# Substitutions in a nanobody designed against an RNA helicase

The target was an RNA helicase from Pseudomonadota, possibly a single domain of it.

Target sequence: MNELDTVVDWMLIRLNQDTCLYQDDVIDYLIKANLEHLTAENAEGNQVLRDKVLAVFKQKTLDDVVWVQRGLYWRFRVLEDEPSRMARW

Starting nanobody, numbered sequentially rather than by an antibody scheme: QVQLVESGGGMVQPGGSLRLSCAASGFTVKDSIMSWVRRAPGKGPEWVSTIFRAENSTSYAESVEGRFTISRDNAKNTLYLQMNSLKPEDTALYYCAKLNTPSSPDPDYYWGQGTQVTVSS

Folding the sequences together gives this model.
């Protein structure tokens, strides 16, 4: 299992255990696991996950999981969500 | 009506194997996120494993990784949990759970009655 699969498996464990997954918690995990190279800085200078991590996470979860923009976390889709992986609230 | 009926539990020695089944009705297993959850004596619920709708997308709690395998048989509309290398710590009432998406403003789960697994020498 490569490091991307390892990180995404960890993300799925936390998502299933807590029913939500905060990006800051994933970043903290990566730093503690000496995997900080899987993070990047966005245009505002904030630390975020690299696109390659997000791509694997998307491949495993498809549209069953949404990114909640205002809370900076992922959760399971509900009926009221738009047909996308993005939610404001 | 959503119904989940677990079976396949029993008593087994450490190192043994069991396969749990969850017969589903009222919905299609392949179109749902399905999970196994267990409750050990005197403890709260513990998530065991989830199978997502995406092909080959499964997740396992660290305590069971490499020993348990979640799967489904879409023709039989049935979820399975293959449990190998069983340990006394695996003793629990095992529940099949279905994520309720179509009618809920928040995610919720339907649960079966559970099937007892007892691992002791």
């Amino acid at each position: 299992m490569n490091e991307l699969d390892t990180v995404v498996d960890w993300m799925l464990i936390r998502l299933n255990q807590d029913t939500c997954l905060y990006q800051d918690d994933v970043i903290d995990y990566l730093i503690k696991a000496n995997l900080e190279h899987l993070t990047a800085e966005n245009a505002e200078g904030n630390q975020v996950l690299r696109d390659k991590v997000l791509a694997v996470f998307k491949q495993k979860t498809l549209d069953d999981v949404v990114w909640v923009q205002r809370g900076l976390y992922w959760r399971f889709r509900v009926l009221e969500d738009e047909p996308s992986r993005m939610a404001r609230w | 009506q959503v119904q989940l009926v677990e079976s396949g539990g029993g008593m087994v020695q450490p190192g043994g194997s069991l396969r749990l089944s969850c017969a589903a009705s009222g919905f299609t297993v392949k179109d749902s996120i399905m999970s196994w959850v267990r409750r050990a004596p005197g403890k709260g619920p513990e998530w065991v494993s989830t199978i997502f709708r995406a092909e080959n997308s499964t997740s396992y709690a660290e305590s069971v990784e490499g020993r348990f395998t979640i799967s489904r048989d879409n023709a039989k509309n049935t979820l399975y949990l293959q449990m190998n290398s069983l340990k006394p710590e695996d003793t629990a009432l095992y529940y099949c759970a279905k994520l309720n998406t179509p009618s809920s403003p928040d995610p919720d789960y339907y649960w079966g009655q559970g099937t007892q697994v007892t691992v002791s020498s």

Nothing here was measured in an experiment: all structures and outcomes are computational predictions.

## Round 1: T101D

The T101D substitution, in the nanobody's CDR3 loop, underperformed the starting design in silico. Thr101 had only brushed the target's Arg77 and Leu79. An aspartate near an arginine might look attractive, but the variant could not be placed on the target with confidence, so the cause remained unclear.

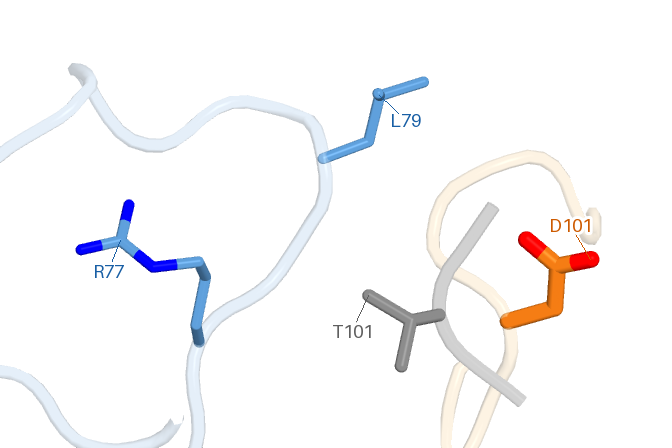
T101D beside the target's Arg77 and Leu79, with the old side chain in gray, the new one in orange and target residues in blue. These views use one predicted model apiece and draw its polar contacts as dashes; the discussion ignores those that don't recur across predictions.

## Round 2: R53F and L99Y

Together, R53F in CDR2 and L99Y in CDR3 underperformed the starting design in silico. The nanobody's Arg53 had formed salt bridges with Asp63 and Asp64 in a target loop, while its Leu99 rested against the target's Phe76. No reliable pose emerged for the variant. Phenylalanine cannot form salt bridges, and tyrosine needs more room than leucine, so either could have been responsible.

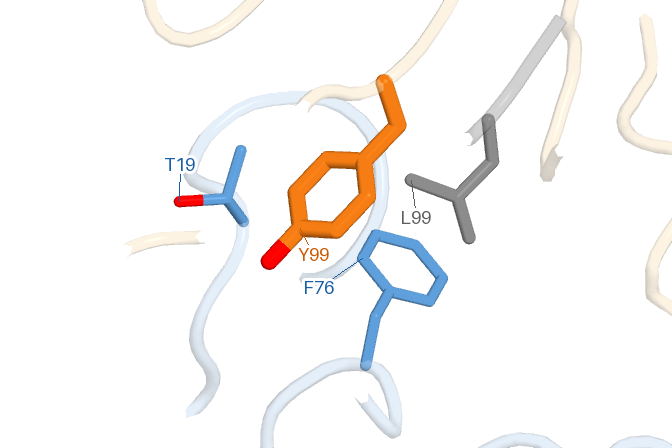
L99Y with the target's Thr19 and Phe76.

## Round 3: F52V

With F52V in CDR2, the nanobody underperformed the starting design in silico. Its Phe52 had lain against two hydrophobic target residues, Leu12 on a helix and Phe76 on a strand. Valine is also hydrophobic but may have been too short to fill that space, although the variant's placement was too uncertain to tell.

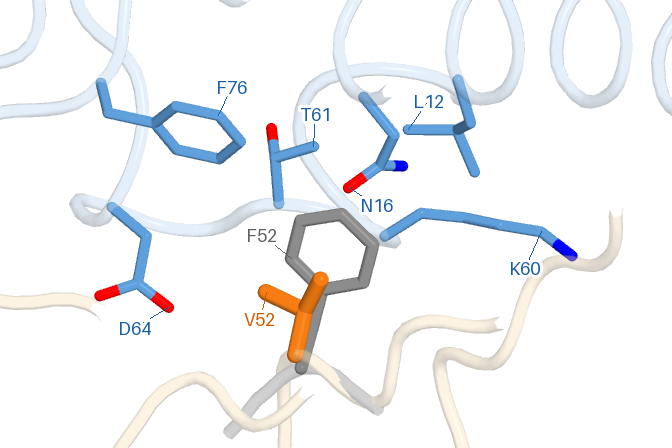
F52V laid onto the earlier design's pose, among the target's Leu12, Asn16, Lys60, Thr61, Asp64 and Phe76.

## Round 4: S59W

Next came S59W in CDR2, which underperformed the starting design in silico. The nanobody's Ser59 had grazed Leu12, Ile13 and Asn16 along a target helix. The tryptophan variant had no dependable pose, perhaps because the gap beside that helix was too narrow for a double ring.

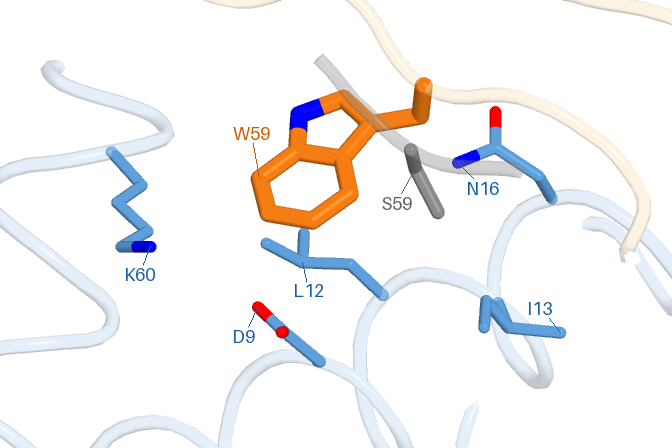
S59W near the target's Asp9, Leu12, Ile13, Asn16 and Lys60.

## Round 5: R53L and S104H

The starting design outperformed the combination of R53L and S104H in silico. Leucine removed the charge that had paired with the target's Asp63 and Asp64, while histidine replaced a CDR3 serine in faint contact with the target's Val78. The missing salt bridges were a plausible cause, but with two changes and no trustworthy pose, neither substitution could be singled out.

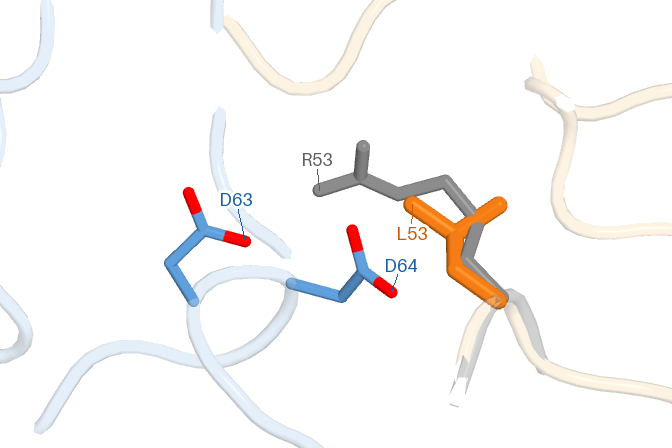
R53L laid onto the earlier design's pose, beside the target's Asp63 and Asp64.

## Round 6: S59H

S59H underperformed the starting design in silico. Serine's light contacts with the target's Leu12, Ile13 and Asn16 gave way to an uncertain placement. Histidine is smaller and more polar than tryptophan, yet both lost to serine, suggesting that this position had little room for a ring.

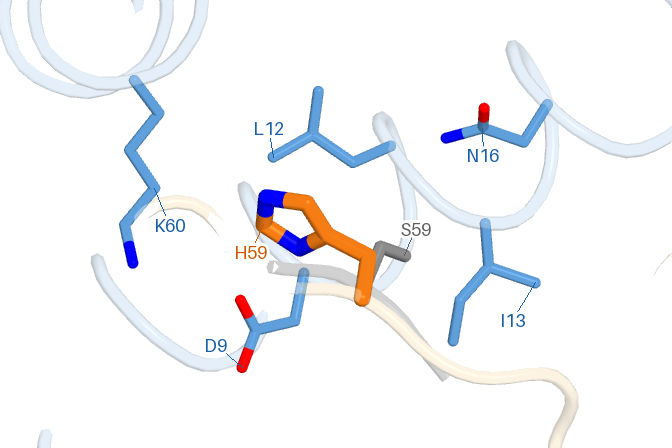
S59H near the target's Asp9, Leu12, Ile13, Asn16 and Lys60.

## Round 7: A54S and N100D

A variant carrying A54S in CDR2 and N100D in CDR3 underperformed the starting design in silico. The nanobody's Ala54 had sat against the target's Leu62, whereas its Asn100 had no lasting contact with the target. A hydroxyl beside leucine or a new charge in CDR3 might have been unfavorable, but there was no reliable pose to inspect.

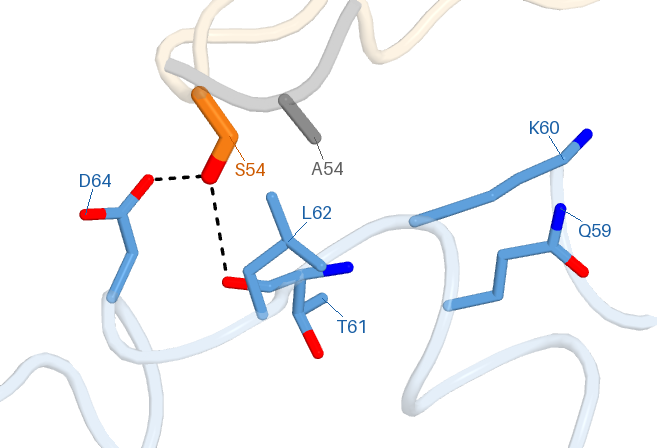
A54S with the target's Gln59, Lys60, Thr61, Leu62 and Asp64.

## Round 8: S104R

S104R in CDR3 outperformed the starting design in silico by a wide margin. Where serine had just skimmed the target's Val78, arginine lay against Glu80 in the same target loop. Its length and positive charge probably suited that acidic neighbor, although no salt bridge was modelled. It also came close to the target's Arg75, a like charge that was apparently tolerated. The S104R variant became the best design so far.

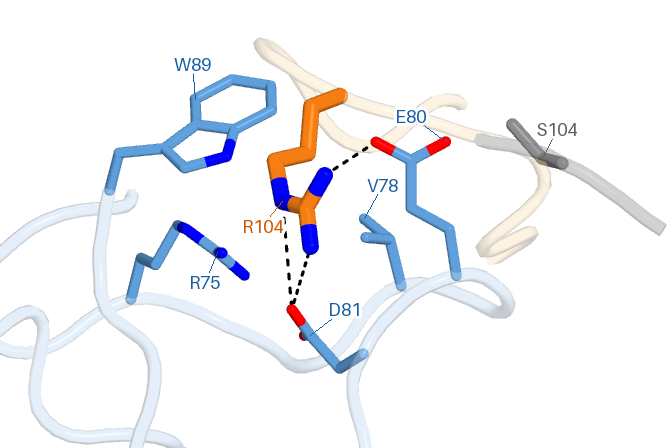
S104R, with the earlier nanobody laid onto the variant's pose, among the target's Arg75, Val78, Glu80, Asp81 and Trp89.

## Round 9: A54S

Added alone to the S104R design, A54S underperformed it heavily in silico. Alanine had touched the target's Lys60 and Leu62; serine kept only Leu62, while the nanobody's Phe52 gained contacts with the target's Asp64 and Phe76. These shifts did not readily explain so large a drop. One possibility was the cost of shielding a hydroxyl from water without giving it a hydrogen-bond partner.

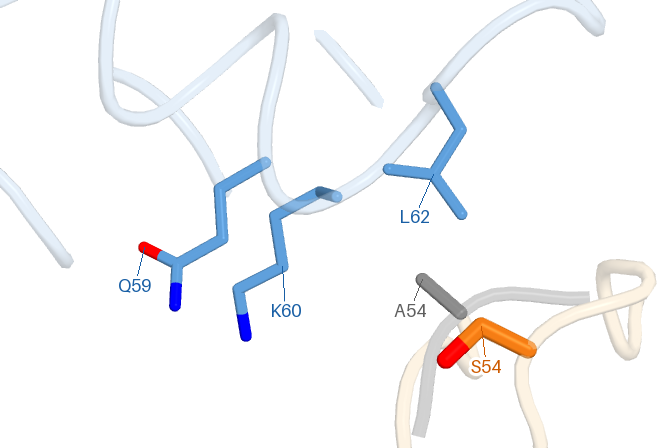
A54S beside the target's Gln59, Lys60 and Leu62.

## Round 10: P105S

P105S in CDR3 roughly matched the best design so far in silico. Neither proline nor serine made a persistent contact with the target. The nanobody's Ala54 lost its contact with the target's Lys60 at no apparent cost, suggesting that this contact alone did not explain round 9. P105S was not kept.

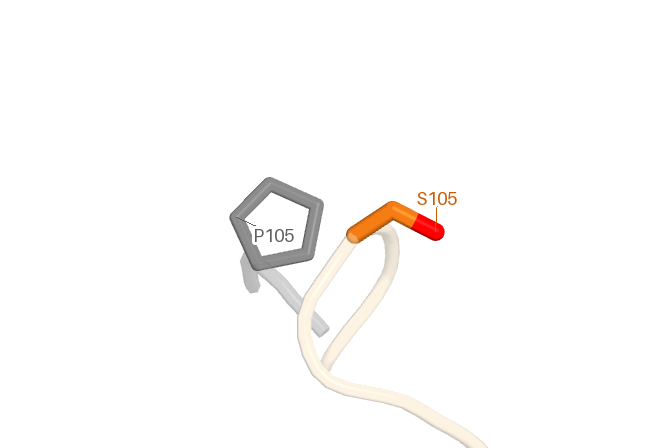
P105S, with no target residue close enough to be drawn.

## Round 11: A54S and P102E

Paired with P102E in CDR3, A54S gave a variant that greatly underperformed the best design so far in silico. Beforehand, the nanobody's Ala54 had met the target's Lys60 and Leu62, and its Pro102 had brushed the target's Leu79. Afterward, no convincing pose was found. Since A54S had been very costly alone, the result said little about P102E.

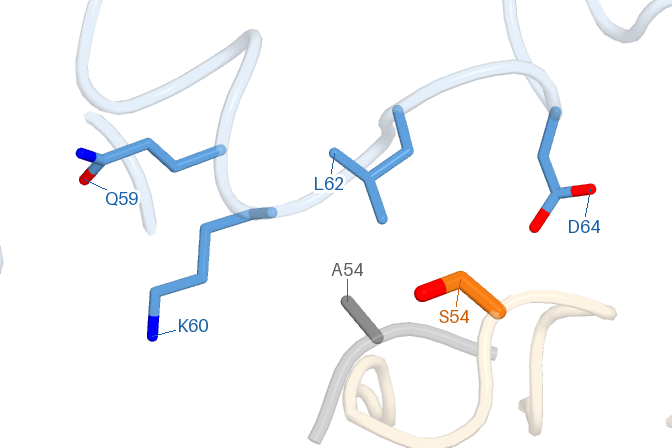
A54S with the target's Gln59, Lys60, Leu62 and Asp64.

## Round 12: A54S and N56G

The CDR2 pair A54S and N56G underperformed the best design so far in silico, and the gap was large. The nanobody's Asn56 had lightly touched the target's Lys60, which its Ala54 contacted along with the target's Leu62. The variant could not be confidently positioned. Glycine may have loosened the loop, but A54S could have accounted for the loss by itself.

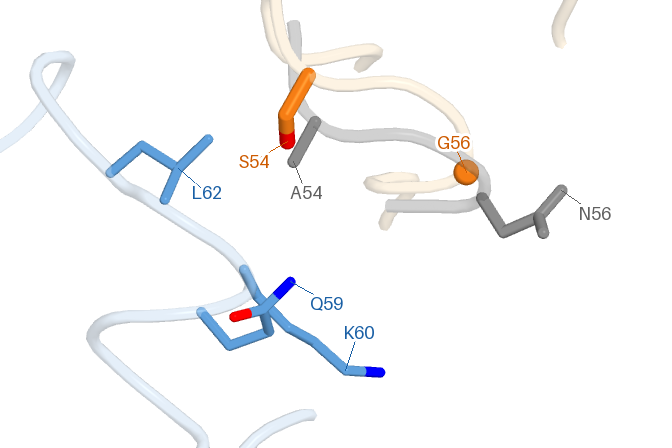
A54S and N56G near the target's Gln59, Lys60 and Leu62.

## Round 13: T50N and P102E

Combining T50N in CDR2 with P102E in CDR3 gave a variant that outperformed the best design so far in silico. The nanobody's Asn50 stayed against the target's Asn16, though without the hydrogen bond that threonine had made. Its Glu102 settled against the target's Leu79, which proline had scarcely reached, perhaps using the nonpolar stretch of its longer side chain.

Elsewhere, the nanobody's Thr58 gained a backbone hydrogen bond to the target's Lys60, a residue its Ala54 no longer touched. Its Ser59 and framework Glu65 picked up contacts with the target's Asp9 and Met1, respectively. The benefit may have come from this broader adjustment, and neither substitution could be credited alone. Both were carried forward with S104R.

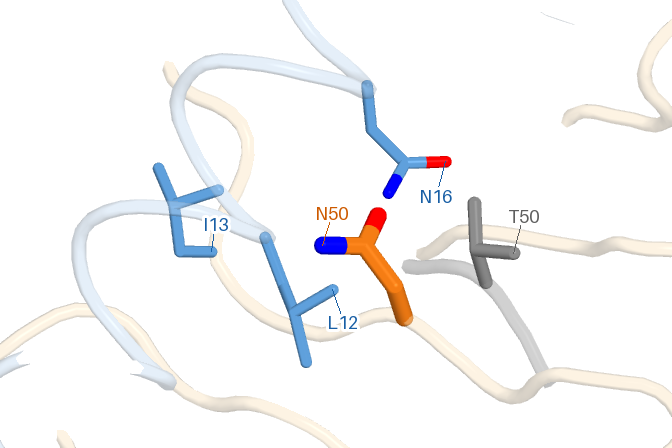
T50N beside the target's Leu12, Ile13 and Asn16.

## Round 14: T101W

Against the updated best design so far, T101W underperformed sharply in silico. By now the nanobody's Thr101 formed a backbone-to-backbone hydrogen bond with the target's Leu79. Such a bond needs the two main chains close together, and a bulky tryptophan may have interfered, though the variant yielded no dependable pose to confirm it.

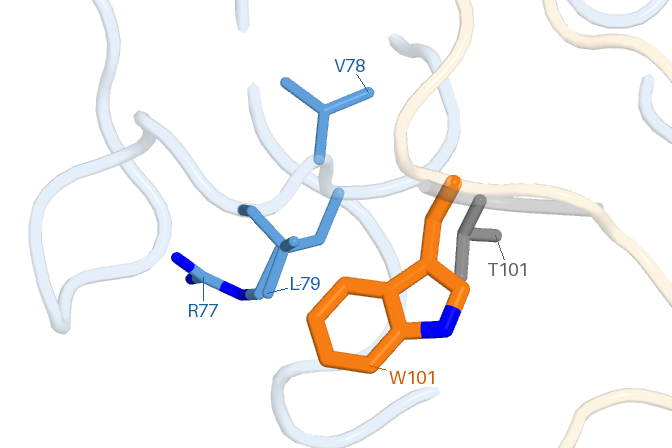
T101W with the target's Arg77, Val78 and Leu79.

## Round 15: F52T

The best design so far strongly outperformed its F52T variant in silico. Threonine traded phenylalanine's contact with the target's Leu12 for a hydrogen bond to the backbone of the target's Lys60. The nanobody's Arg53 and Glu102 also lost their packing against the target's Asp64 and Leu79, respectively. As with valine, a small branched side chain seemed a poor replacement for the ring.

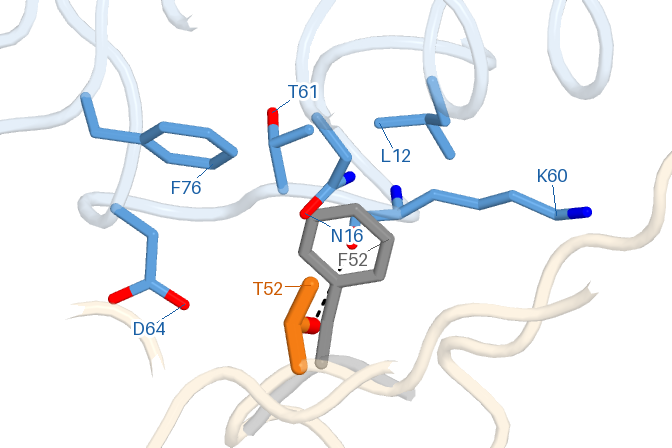
F52T among the target's Leu12, Asn16, Lys60, Thr61, Asp64 and Phe76.

## Round 16: F52I and R53Y

Made together, F52I and R53Y underperformed the best design so far by a wide margin in silico. They removed both the ring that met the target's Leu12 and the charge that paired with its Asp63 and Asp64, and the resulting placement was uncertain. This agreed with earlier losses involving these positions, without separating their effects.

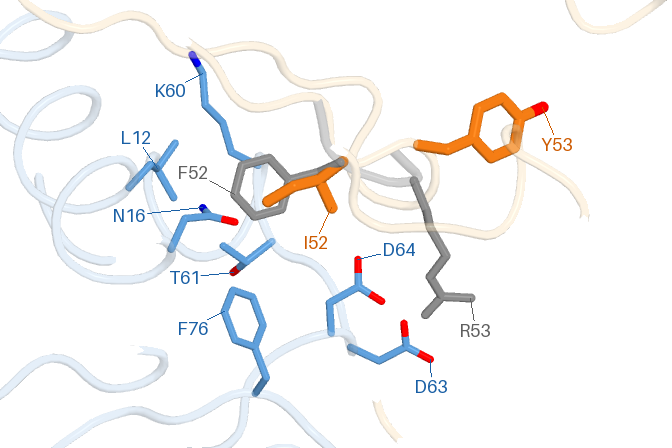
F52I and R53Y laid onto the earlier design's pose, near target residues including Leu12, Asp63, Asp64 and Phe76.

## Round 17: T101D and Y109R

In silico, the CDR3 pair T101D and Y109R greatly underperformed the best design so far. The nanobody's Asp101 preserved the backbone bond to the target's Leu79. Its Tyr109 had hydrogen-bonded to both the backbone and side chain of the target's Asn16, but arginine kept only the backbone bond.

The nanobody's Arg53 also lost its salt bridge to the target's Asp63. In exchange, the target's Asp64 gained a backbone hydrogen bond from that arginine and a contact with the nanobody's Phe52, while the nanobody's Arg104 formed a salt bridge with the target's Glu80. The losses may have outweighed these gains, but neither substitution's share was clear.

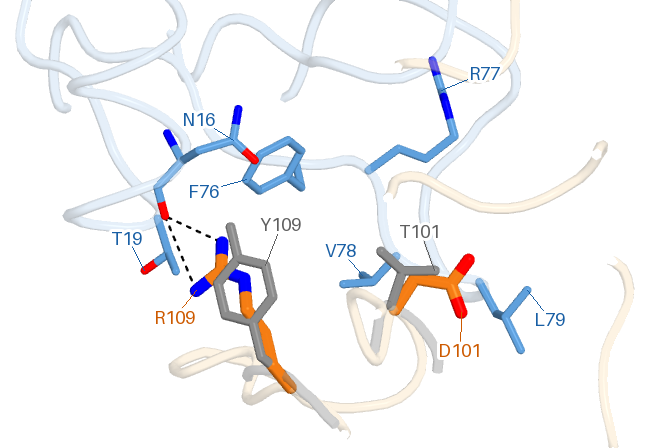
Y109R and T101D with the target's Asn16, Thr19, Phe76, Arg77, Val78 and Leu79.

## Round 18: I33R and S57H

With I33R in CDR1 and S57H in CDR2, the nanobody underperformed the best design so far heavily in silico. Its Ile33 had rested on the target's Asp64 and Phe76, and its Ser57 had nestled against the target's Lys60, hydrogen-bonding to that residue's backbone. No reliable pose emerged. Either larger side chain could have crowded a close fit.

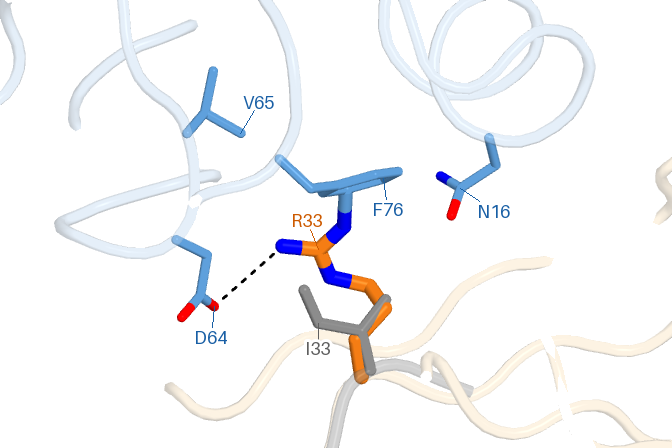
I33R near the target's Asn16, Asp64, Val65 and Phe76.

## The final design: T50N, P102E and S104R

The best design overall came from round 13 and carried T50N, P102E and S104R. It far outperformed the starting nanobody in silico, and its interface was predicted with confidence.

Final sequence: QVQLVESGGGMVQPGGSLRLSCAASGFTVKDSIMSWVRRAPGKGPEWVSNIFRAENSTSYAESVEGRFTISRDNAKNTLYLQMNSLKPEDTALYYCAKLNTESRPDPDYYWGQGTQVTVSS

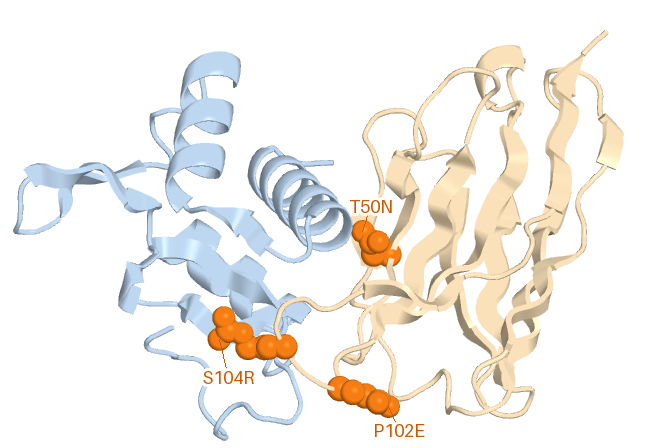
The whole final complex, with the target in pale blue, the nanobody in pale orange and the side chains changed by T50N, P102E and S104R as orange spheres.

## What this target wants from a binder

In CDR2, the predictions favored a large hydrophobic ring, Phe52, against the target's Leu12, and a small nonpolar Ala54 against the target's Leu62. They also appeared to favor a positive Arg53 facing the target's Asp63 and Asp64, although that arginine was never changed alone. A compact Ser59 suited the space beside the target's Asp9 and Leu12, while the nanobody's Ser57 and Thr58 supplied hydrogen bonds to the target's Lys60.

Around that core, the nanobody's hydrophobic Ile33 and Leu99 covered the target's Phe76, and its framework Trp47 lay along the target's Ile13, Asn16 and Gln17. That same Asn16 was met by the nanobody's polar Asn50 and hydrogen-bonding Tyr109. These roles came from the modelled contacts, as none was tested in isolation.

In CDR3, the clearest predicted gain came from a long, positive Arg104, which in the final model lay against the target's Arg75, Val78 and Glu80 and hydrogen-bonded to the backbone of the target's Trp89. The nanobody's Thr101 and Glu102 engaged the target's Leu79, with P102E favored only as a pair with T50N.

On the nanobody, the predictions argued against shrinking Phe52, adding a hydroxyl at position 54, putting a ring at 59, or replacing Thr101 with aspartate or tryptophan.